# A helical minibinder against a heavy-metal-associated domain protein

The starting design was an 83-residue minibinder that laid its second and third helices across a largely loop-built surface of its target, a heavy-metal-associated domain protein from Rubinisphaera. Every structure and binding outcome described here was computed, and none was measured.

Target sequence: MDMRFIVLGTLVCFIGCTESTSPQPSTTETSSPAISATPVKYEAGQTLTVNVPEMHCPFACYPRVKQTITDQPGVESVELVEQESEDAINDPRIIVKLNGEFDSTSAIDALSKVGFKESQVVSTK

Starting binder sequence: NDLVRYLIDRIRRLIDEAEREFPDDDSAQRQLDDMKDYFQRLVEEIERSGDDDDEEAQRKLRKFYRSFRRWYQKVRRKRRRRG

Predicted complex (target, then binder):
Amino acid sequence: MDMRFIVLGTLVCFIGCTESTSPQPSTTETSSPAISATPVKYEAGQTLTVNVPEMHCPFACYPRVKQTITDQPGVESVELVEQESEDAINDPRIIVKLNGEFDSTSAIDALSKVGFKESQVVSTK
Amino acid sequence: NDLVRYLIDRIRRLIDEAEREFPDDDSAQRQLDDMKDYFQRLVEEIERSGDDDDEEAQRKLRKFYRSFRRWYQKVRRKRRRRG
Repeated sequence: MDMRFIVLGTLVCFIGCTESTSPQPSTTETSSPAISATPVKYEAGQTLTVNVPEMHCPFACYPRVKQTITDQPGVESVELVEQESEDAINDPRIIVKLNGEFDSTSAIDALSKVGFKESQVVSTK
Repeated sequence: NDLVRYLIDRIRRLIDEAEREFPDDDSAQRQLDDMKDYFQRLVEEIERSGDDDDEEAQRKLRKFYRSFRRWYQKVRRKRRRRG
């Protein structure tokens, strides 16, 4: 008689899908946008969206942010995304068009030095 | 003119209060310096045009005042969350 039919029954239970209820070891959080100061180089022709969360005032904050990013190597233009009102920033994202190599780590550091911490690149086209 | 002068004075006092409230917040102080520079230029523009353009001056001052109070509120909230 065969000992194999006993082993088969047991193995199926251990390999079965029923065990997937809790062992989810490597599923990390649905990720937040990573705070990444990873040194990333971008190239001419790309367009970046940069979130500048401390940019609250359209009259003084955005002009300083625009100046700081425009002064970085490789920047062609900086625009503020459309806002709902003229006296508040509801969406603190800027659109950065590149005409050369751009170092996002250096740019984020420059923003921090002029008063805008925790900025990050949030998309690239 | 009287309302324009009142708004200018009110904004100056608010700026002074904000400057003293966060002496150890370098980020806020740098942003505040930029707002002070903008406000100074706005006042100079208003005084240069300061004939009968009171309605436009009031509109610009009120916009800046609302923006500044919003900035001030956000800085206070940030400080409370971080200790």

At the centre, binder Y38, K63, F64 and S67 surrounded target F59, with binder M35 against target C57 and A60. Binder W71 and K74 rested on target H56, while binder S27, R30 and Q31 met the target's K113 to F116 stretch. Salt bridges joined binder D34, K63, R66 and K78 to target R64, E86, D87 and E54, respectively. Each variant was made from the working design, the best one up to that point, and compared with it.

## Helix 2 and the acidic contacts

With L to F at position 32, the binder was expected to bind far less tightly. Neither side chain in this helix 2 position kept steady contact with the target, yet binder S27 lost its hydrogen bond to target E54, and binder D34 no longer nestled against target R64. The larger ring may have disturbed the binder's own packing.

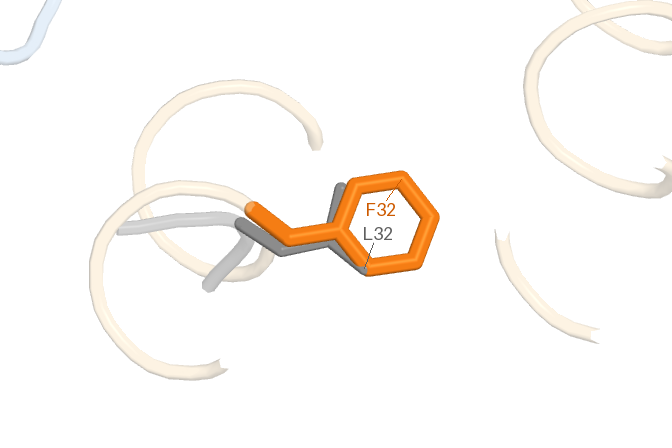
L to F at position 32, with the old side chain gray and the new one orange; target residues, blue in close-ups, are too distant to appear here. Here and below, any dashes link polar atoms that lie close in one sampled model; only those that persist from model to model count as bonds in the text.

Predicted binding by the variant with K to E at position 78 trailed that of the working design. The lysine, on helix 3, had formed a salt bridge with target E54. Glutamate gained a hydrogen bond to target H56 but put a negative charge beside E54, and the switch from attraction to repulsion probably outweighed that gain.

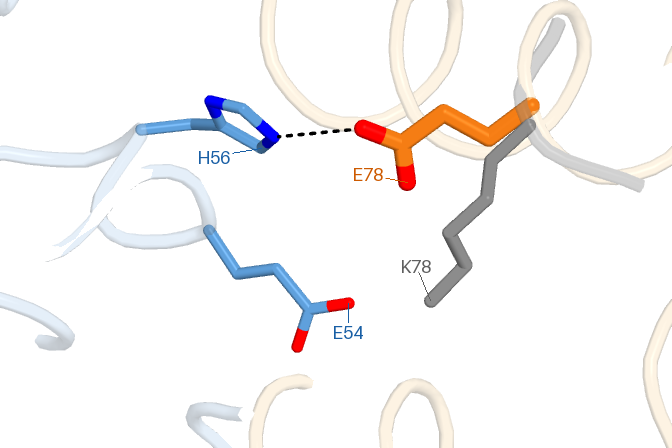
K to E at position 78, with target E54 and H56.

Following S to A at position 27 and K to L at position 63, the binder was modelled to bind more weakly. Alanine stayed against target G115 but lost the serine's hydrogen bonds to E54 and the G115 backbone. Leucine still touched target F59 and E86 without the salt bridge, and binder R59 paired with E86 instead. Either loss of polar contact could have mattered.

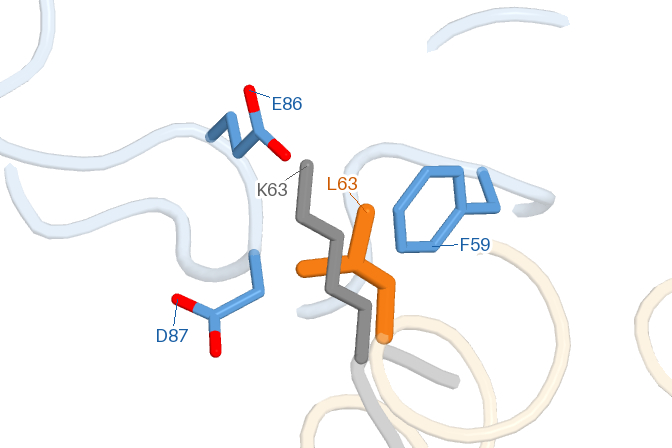
K to L at position 63, with target F59, E86 and D87.

## Around target F59

With S to T at position 67, the binder was expected to bind much less tightly. The serine, on helix 3, had lain against target F59, and the variant could not be placed reliably on the target. Threonine adds only a methyl group, but its branch next to the backbone may have crowded a close fit.

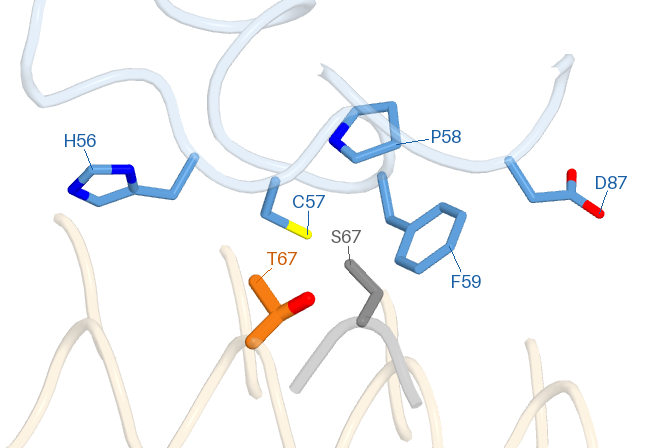
S to T at position 67, with target H56 to F59 and D87.

Computed binding by the variant with Y to W at position 38 fell far behind that of the working design. The tyrosine had met target F59 from helix 2, whereas the tryptophan variant had no dependable bound arrangement. Although still aromatic, the double ring may have been the wrong shape for this spot.

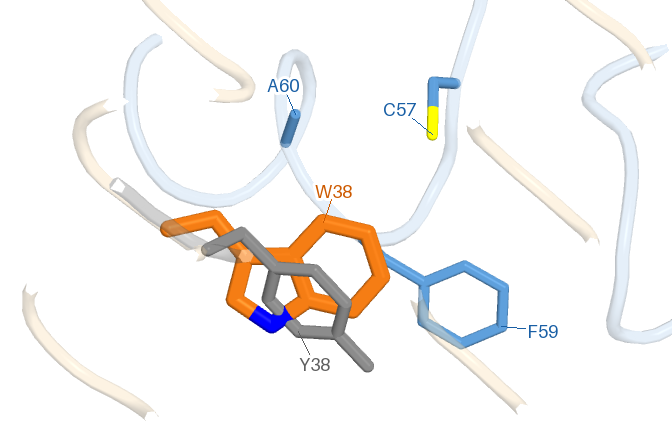
Y to W at position 38, with target C57, F59 and A60.

## The margins of the interface

Following Y to M at position 72, the binder was predicted to bind more strongly, and this variant became the working design. Neither residue at this helix 3 position made lasting contact with the target. Binder S67 gained contact with target D87, while binder S27 lost its hydrogen bonds to target E54 and G115. The flexible methionine may have let the helices settle differently, though the contacts alone did not explain the gain.

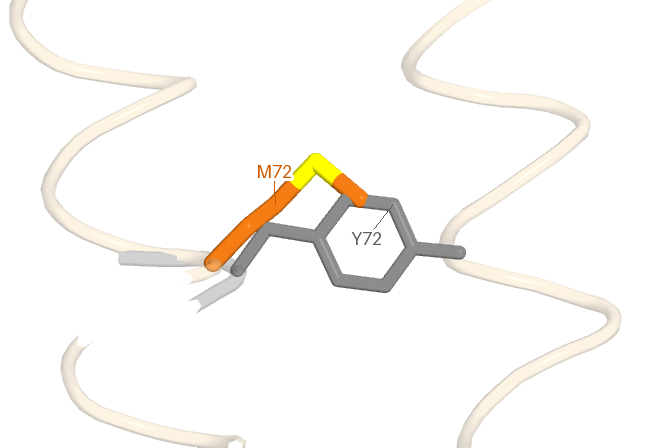
Y to M at position 72, with no target residue near enough to draw.

With S to H at position 27 and R to H at position 30, the binder was expected to bind far less tightly. The serine had sat against target G115, and the arginine had lain along V114 and G115 while hydrogen bonding to the K113 backbone. The variant's placement was uncertain. A ring may have been too bulky at 27, too short at 30, or both.

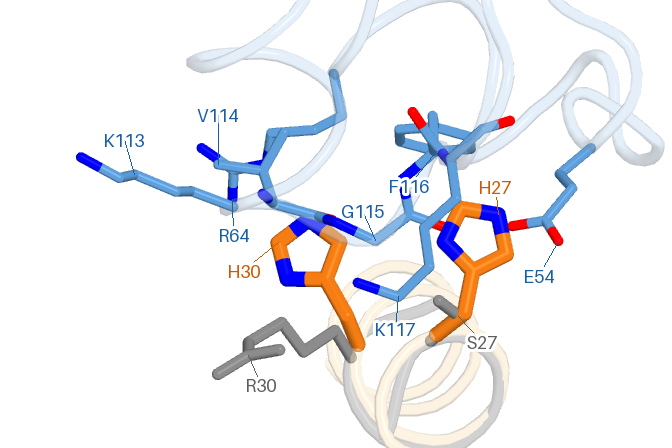
Histidines at positions 27 and 30, laid onto the earlier design's pose, with target E54, R64 and K113 to K117.

Predicted binding by the variant with D to A at position 52 resembled that of the working design, and the mutation was not kept. This binder loop position held no steady target contact before or after, consistent with its charge mattering little to recognition.

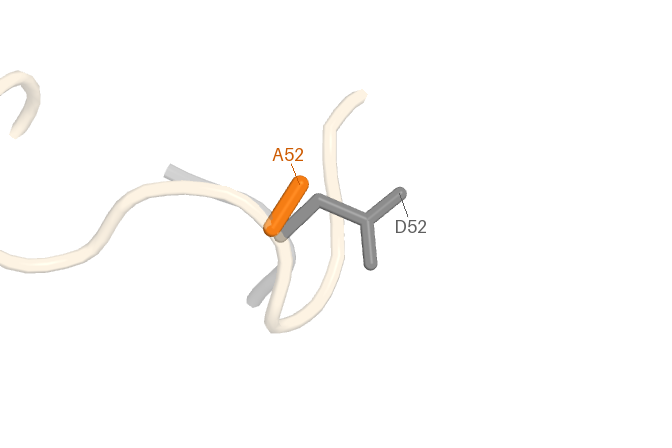
D to A at position 52, with no target residue near enough to draw.

Following S to A at position 27, this time alone, the binder was modelled to bind more weakly. Both residues touched target G115, and the serine's hydrogen bonds were already absent from the working design. The contacts therefore left the preference for serine unexplained.

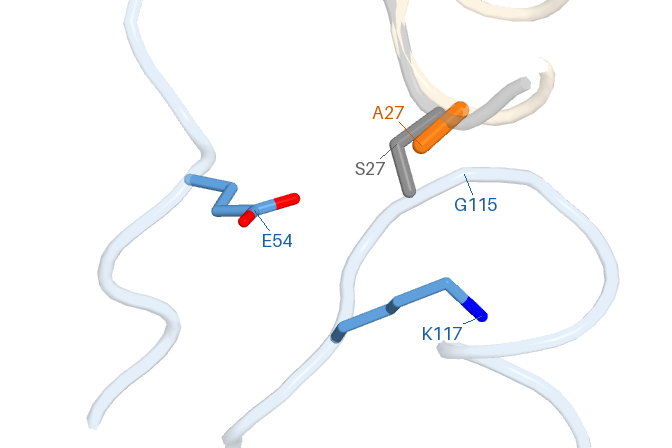
S to A at position 27, with target E54, G115 and K117.

With D to S at position 26 and Y to N at position 38, the binder was expected to bind much less tightly, and no reliable complex emerged. The aspartate, on helix 2, had made no steady target contact, whereas the tyrosine had covered part of target F59. Losing that ring was the likelier cause, although the mutations were not separated.

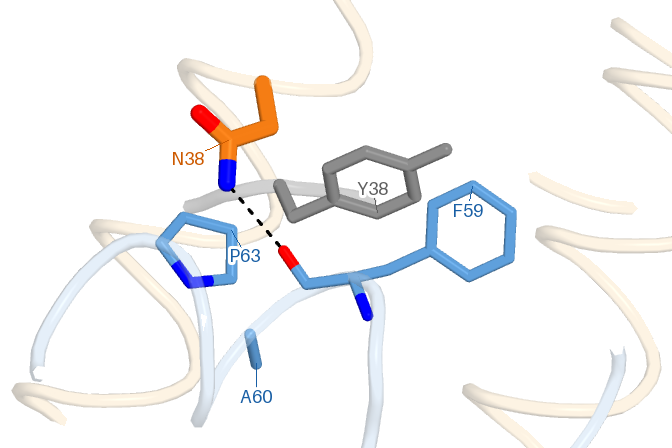
Y to N at position 38, with target F59, A60 and P63.

## The central face of helices 2 and 3

Computed binding by the variant with K to Y at position 63 lagged far behind that of the working design. Lysine had both leaned on target F59 and paired with target E86. Tyrosine, which left the binder's position unresolved, offered a rigid, uncharged ring where a flexible, charged chain had apparently served both partners.

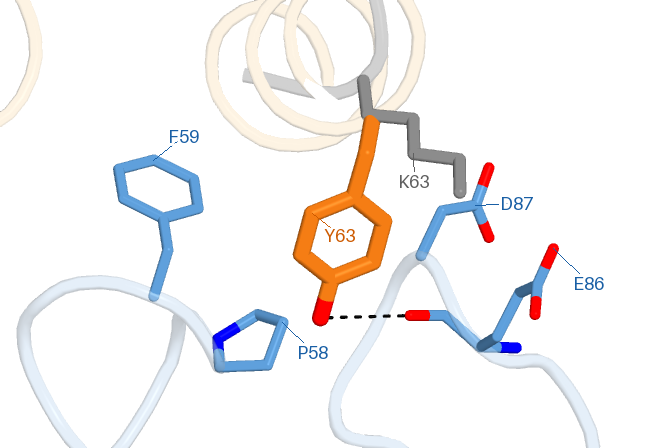
K to Y at position 63, with target P58, F59, E86 and D87.

Following D to R at position 34, the binder was predicted to bind far more weakly. The aspartate, on helix 2, had formed a salt bridge with target R64. The variant found no convincing fit, plausibly because a long, positive side chain now faced another arginine.

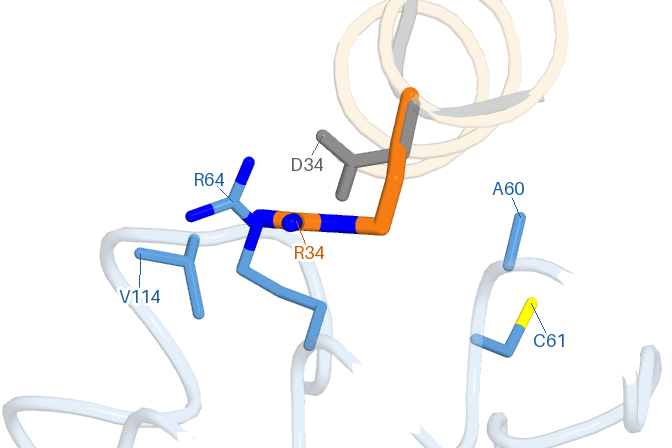
D to R at position 34, laid onto the earlier design's pose, with target A60, C61, R64 and V114.

With Q to F at position 31 and K to N at position 63, the binder was expected to bind far less tightly, and its placement became unreliable. The glutamine had hydrogen bonded to the backbone of target E54 and G115 while touching C61 and F116. Phenylalanine could not make those bonds, and asparagine lacked the lysine's charge and reach toward target E86. Either mutation might have been responsible.

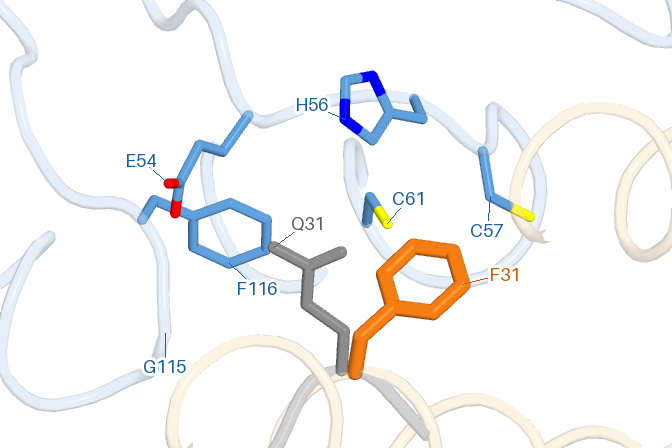
Q to F at position 31, laid onto the earlier design's pose, with target E54, H56, C57, C61, G115 and F116.

Predicted binding by the variant with W to S at position 71 and K to S at position 74 fell well short of the working design's, with no trustworthy bound structure. Both original side chains had rested on target H56. The much smaller serines probably left that histidine uncovered, though their separate effects were unknown.

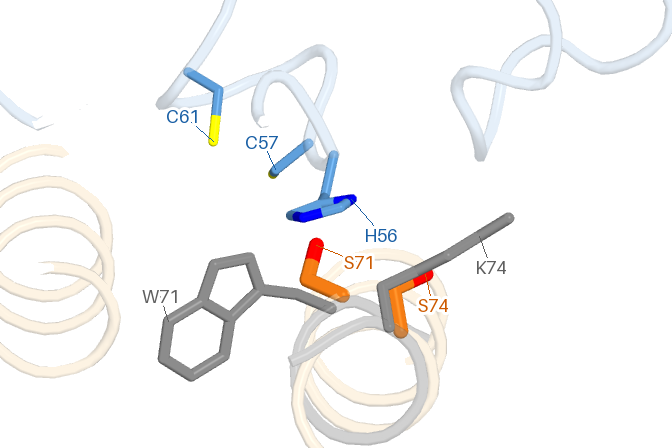
Serines replacing W71 and K74, with target H56, C57 and C61.

Following M to Y at position 35 and F to L at position 64, the binder was modelled to bind much more weakly, without settling into a clear position. The methionine had fitted against target C57 and A60, and the phenylalanine against target F59. Tyrosine may have overfilled the first site, or leucine underfilled the second.

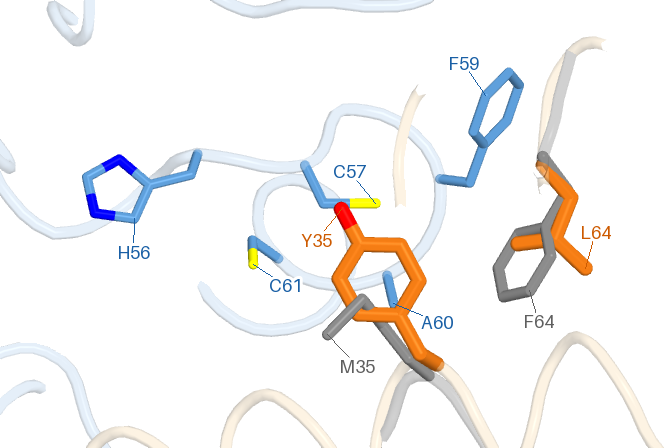
M to Y at position 35 and F to L at position 64, laid onto the earlier design's pose, with target H56, C57, F59, A60 and C61.

## Helix 3 and the target loops

With S to R at position 67 and K to N at position 74, the binder was expected to bind far less tightly, and could not be docked with confidence. The serine had touched target F59 and D87 and hydrogen bonded to the D87 backbone, while the lysine had lain on target H56. Crowding by arginine would agree with the threonine result, but shortening residue 74 could also have contributed.

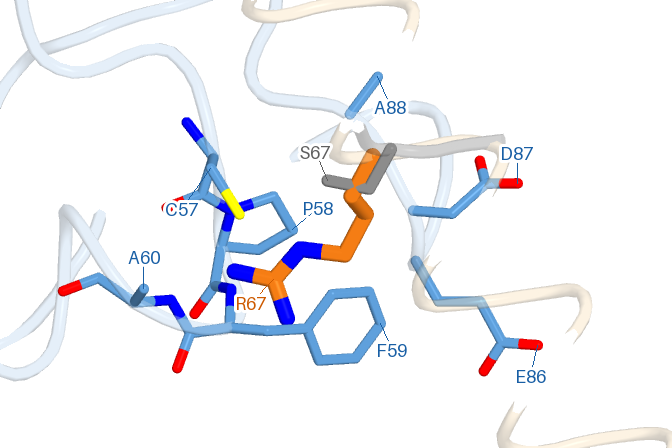
S to R at position 67, laid onto the earlier design's pose, with target C57 to A60 and E86 to A88.

Computed binding by the variant with R to Q at position 70 trailed that of the working design. Arginine had paired with target D87 and lain against A88, whereas the shorter, neutral glutamine only grazed them. New contacts elsewhere, from binder S27, R66 and K74 to target E54, D87 and I89, respectively, apparently did not compensate.

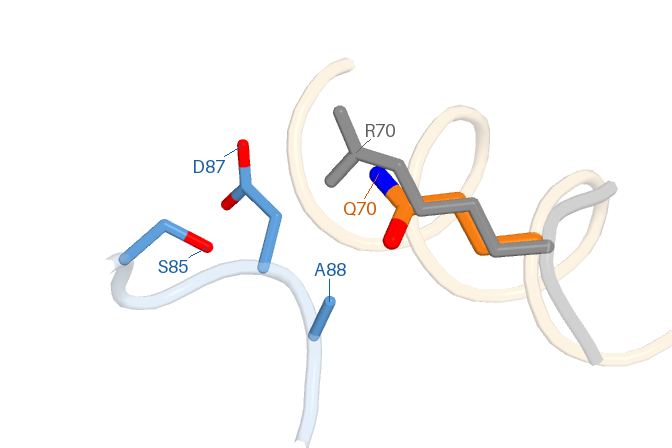
R to Q at position 70, with target S85, D87 and A88.

Following Q to R at position 73, the binder was predicted to bind more strongly, and the mutation joined methionine 72 in the working design. Neither residue touched the target steadily. However, binder R66 drew against target D87, and binder R70 exchanged its D87 salt bridge for a hydrogen bond to the target I89 backbone. The benefit seemed indirect, and suggested that R70's value did not depend on that salt bridge.

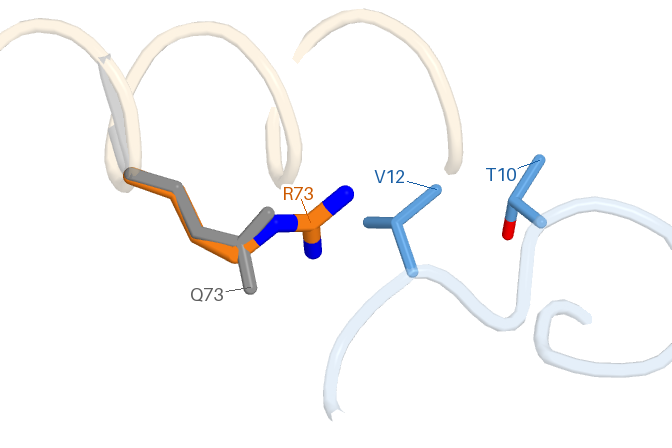
Q to R at position 73, with the old binder laid onto the new pose and target T10 and V12 drawn.

With M to H at position 35 and S to A at position 67, the binder was expected to bind more tightly, and both mutations were kept. Histidine retained the methionine's contacts with target C57 and A60, while alanine touched target D87 as well as F59. Binder D34 also reached target A60, and binder R70 gained a hydrogen bond to the target H56 backbone. The compact replacements may have allowed a closer fit, but neither could be credited alone.

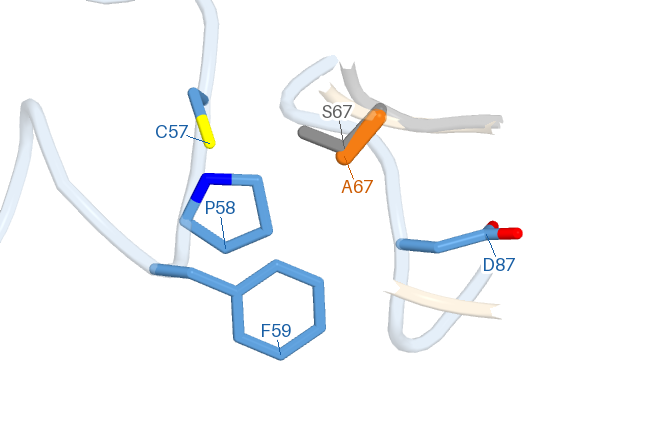
S to A at position 67, with target C57, P58, F59 and D87.

## What the target wants from a binder

The best design carried H35, A67, M72 and R73. It was predicted to bind far better than the starting design, with a confidently modelled interface.

Final binder sequence: NDLVRYLIDRIRRLIDEAEREFPDDDSAQRQLDDHKDYFQRLVEEIERSGDDDDEEAQRKLRKFYRAFRRWMRKVRRKRRRRG

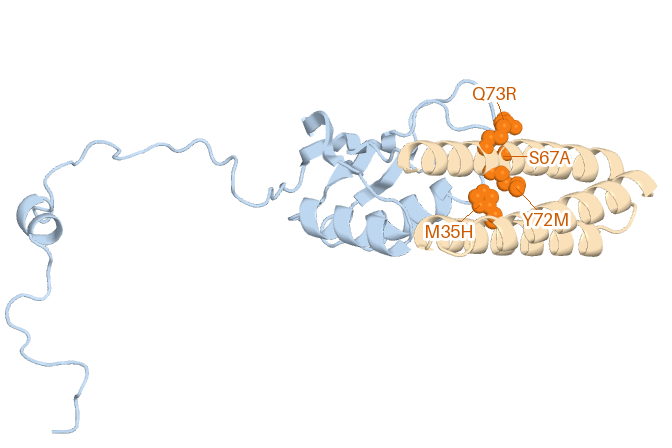
The final complex, with the target pale blue, the binder pale orange and the side chains that differ from the start as orange spheres.

The predictions favored a close enclosure of target F59, with tyrosine at binder position 38, lysine at 63 and a small, unbranched residue at 67. They also favored charges that complemented the target: binder D34 for R64, K63 for E86 and K78 for E54. Position 70 did best with an arginine long enough to reach the target loops, and serine was preferred to alanine at 27. Methionine at 72 and arginine at 73 helped without steady target contacts of their own.

Evidence for other positions came only from paired mutations. It supported keeping binder F64 against target F59, W71 and K74 over target H56, and the backbone hydrogen bonds of R30 and Q31, with histidine at 35 fitting beside target C57 and A60. Binder R66 paired with target D87 but was never varied. The changes to avoid, on these predictions, were charge reversal at 34 or 78, extra bulk at 32, 38, 63 or 67, and removal of the side chains covering target F59 and H56.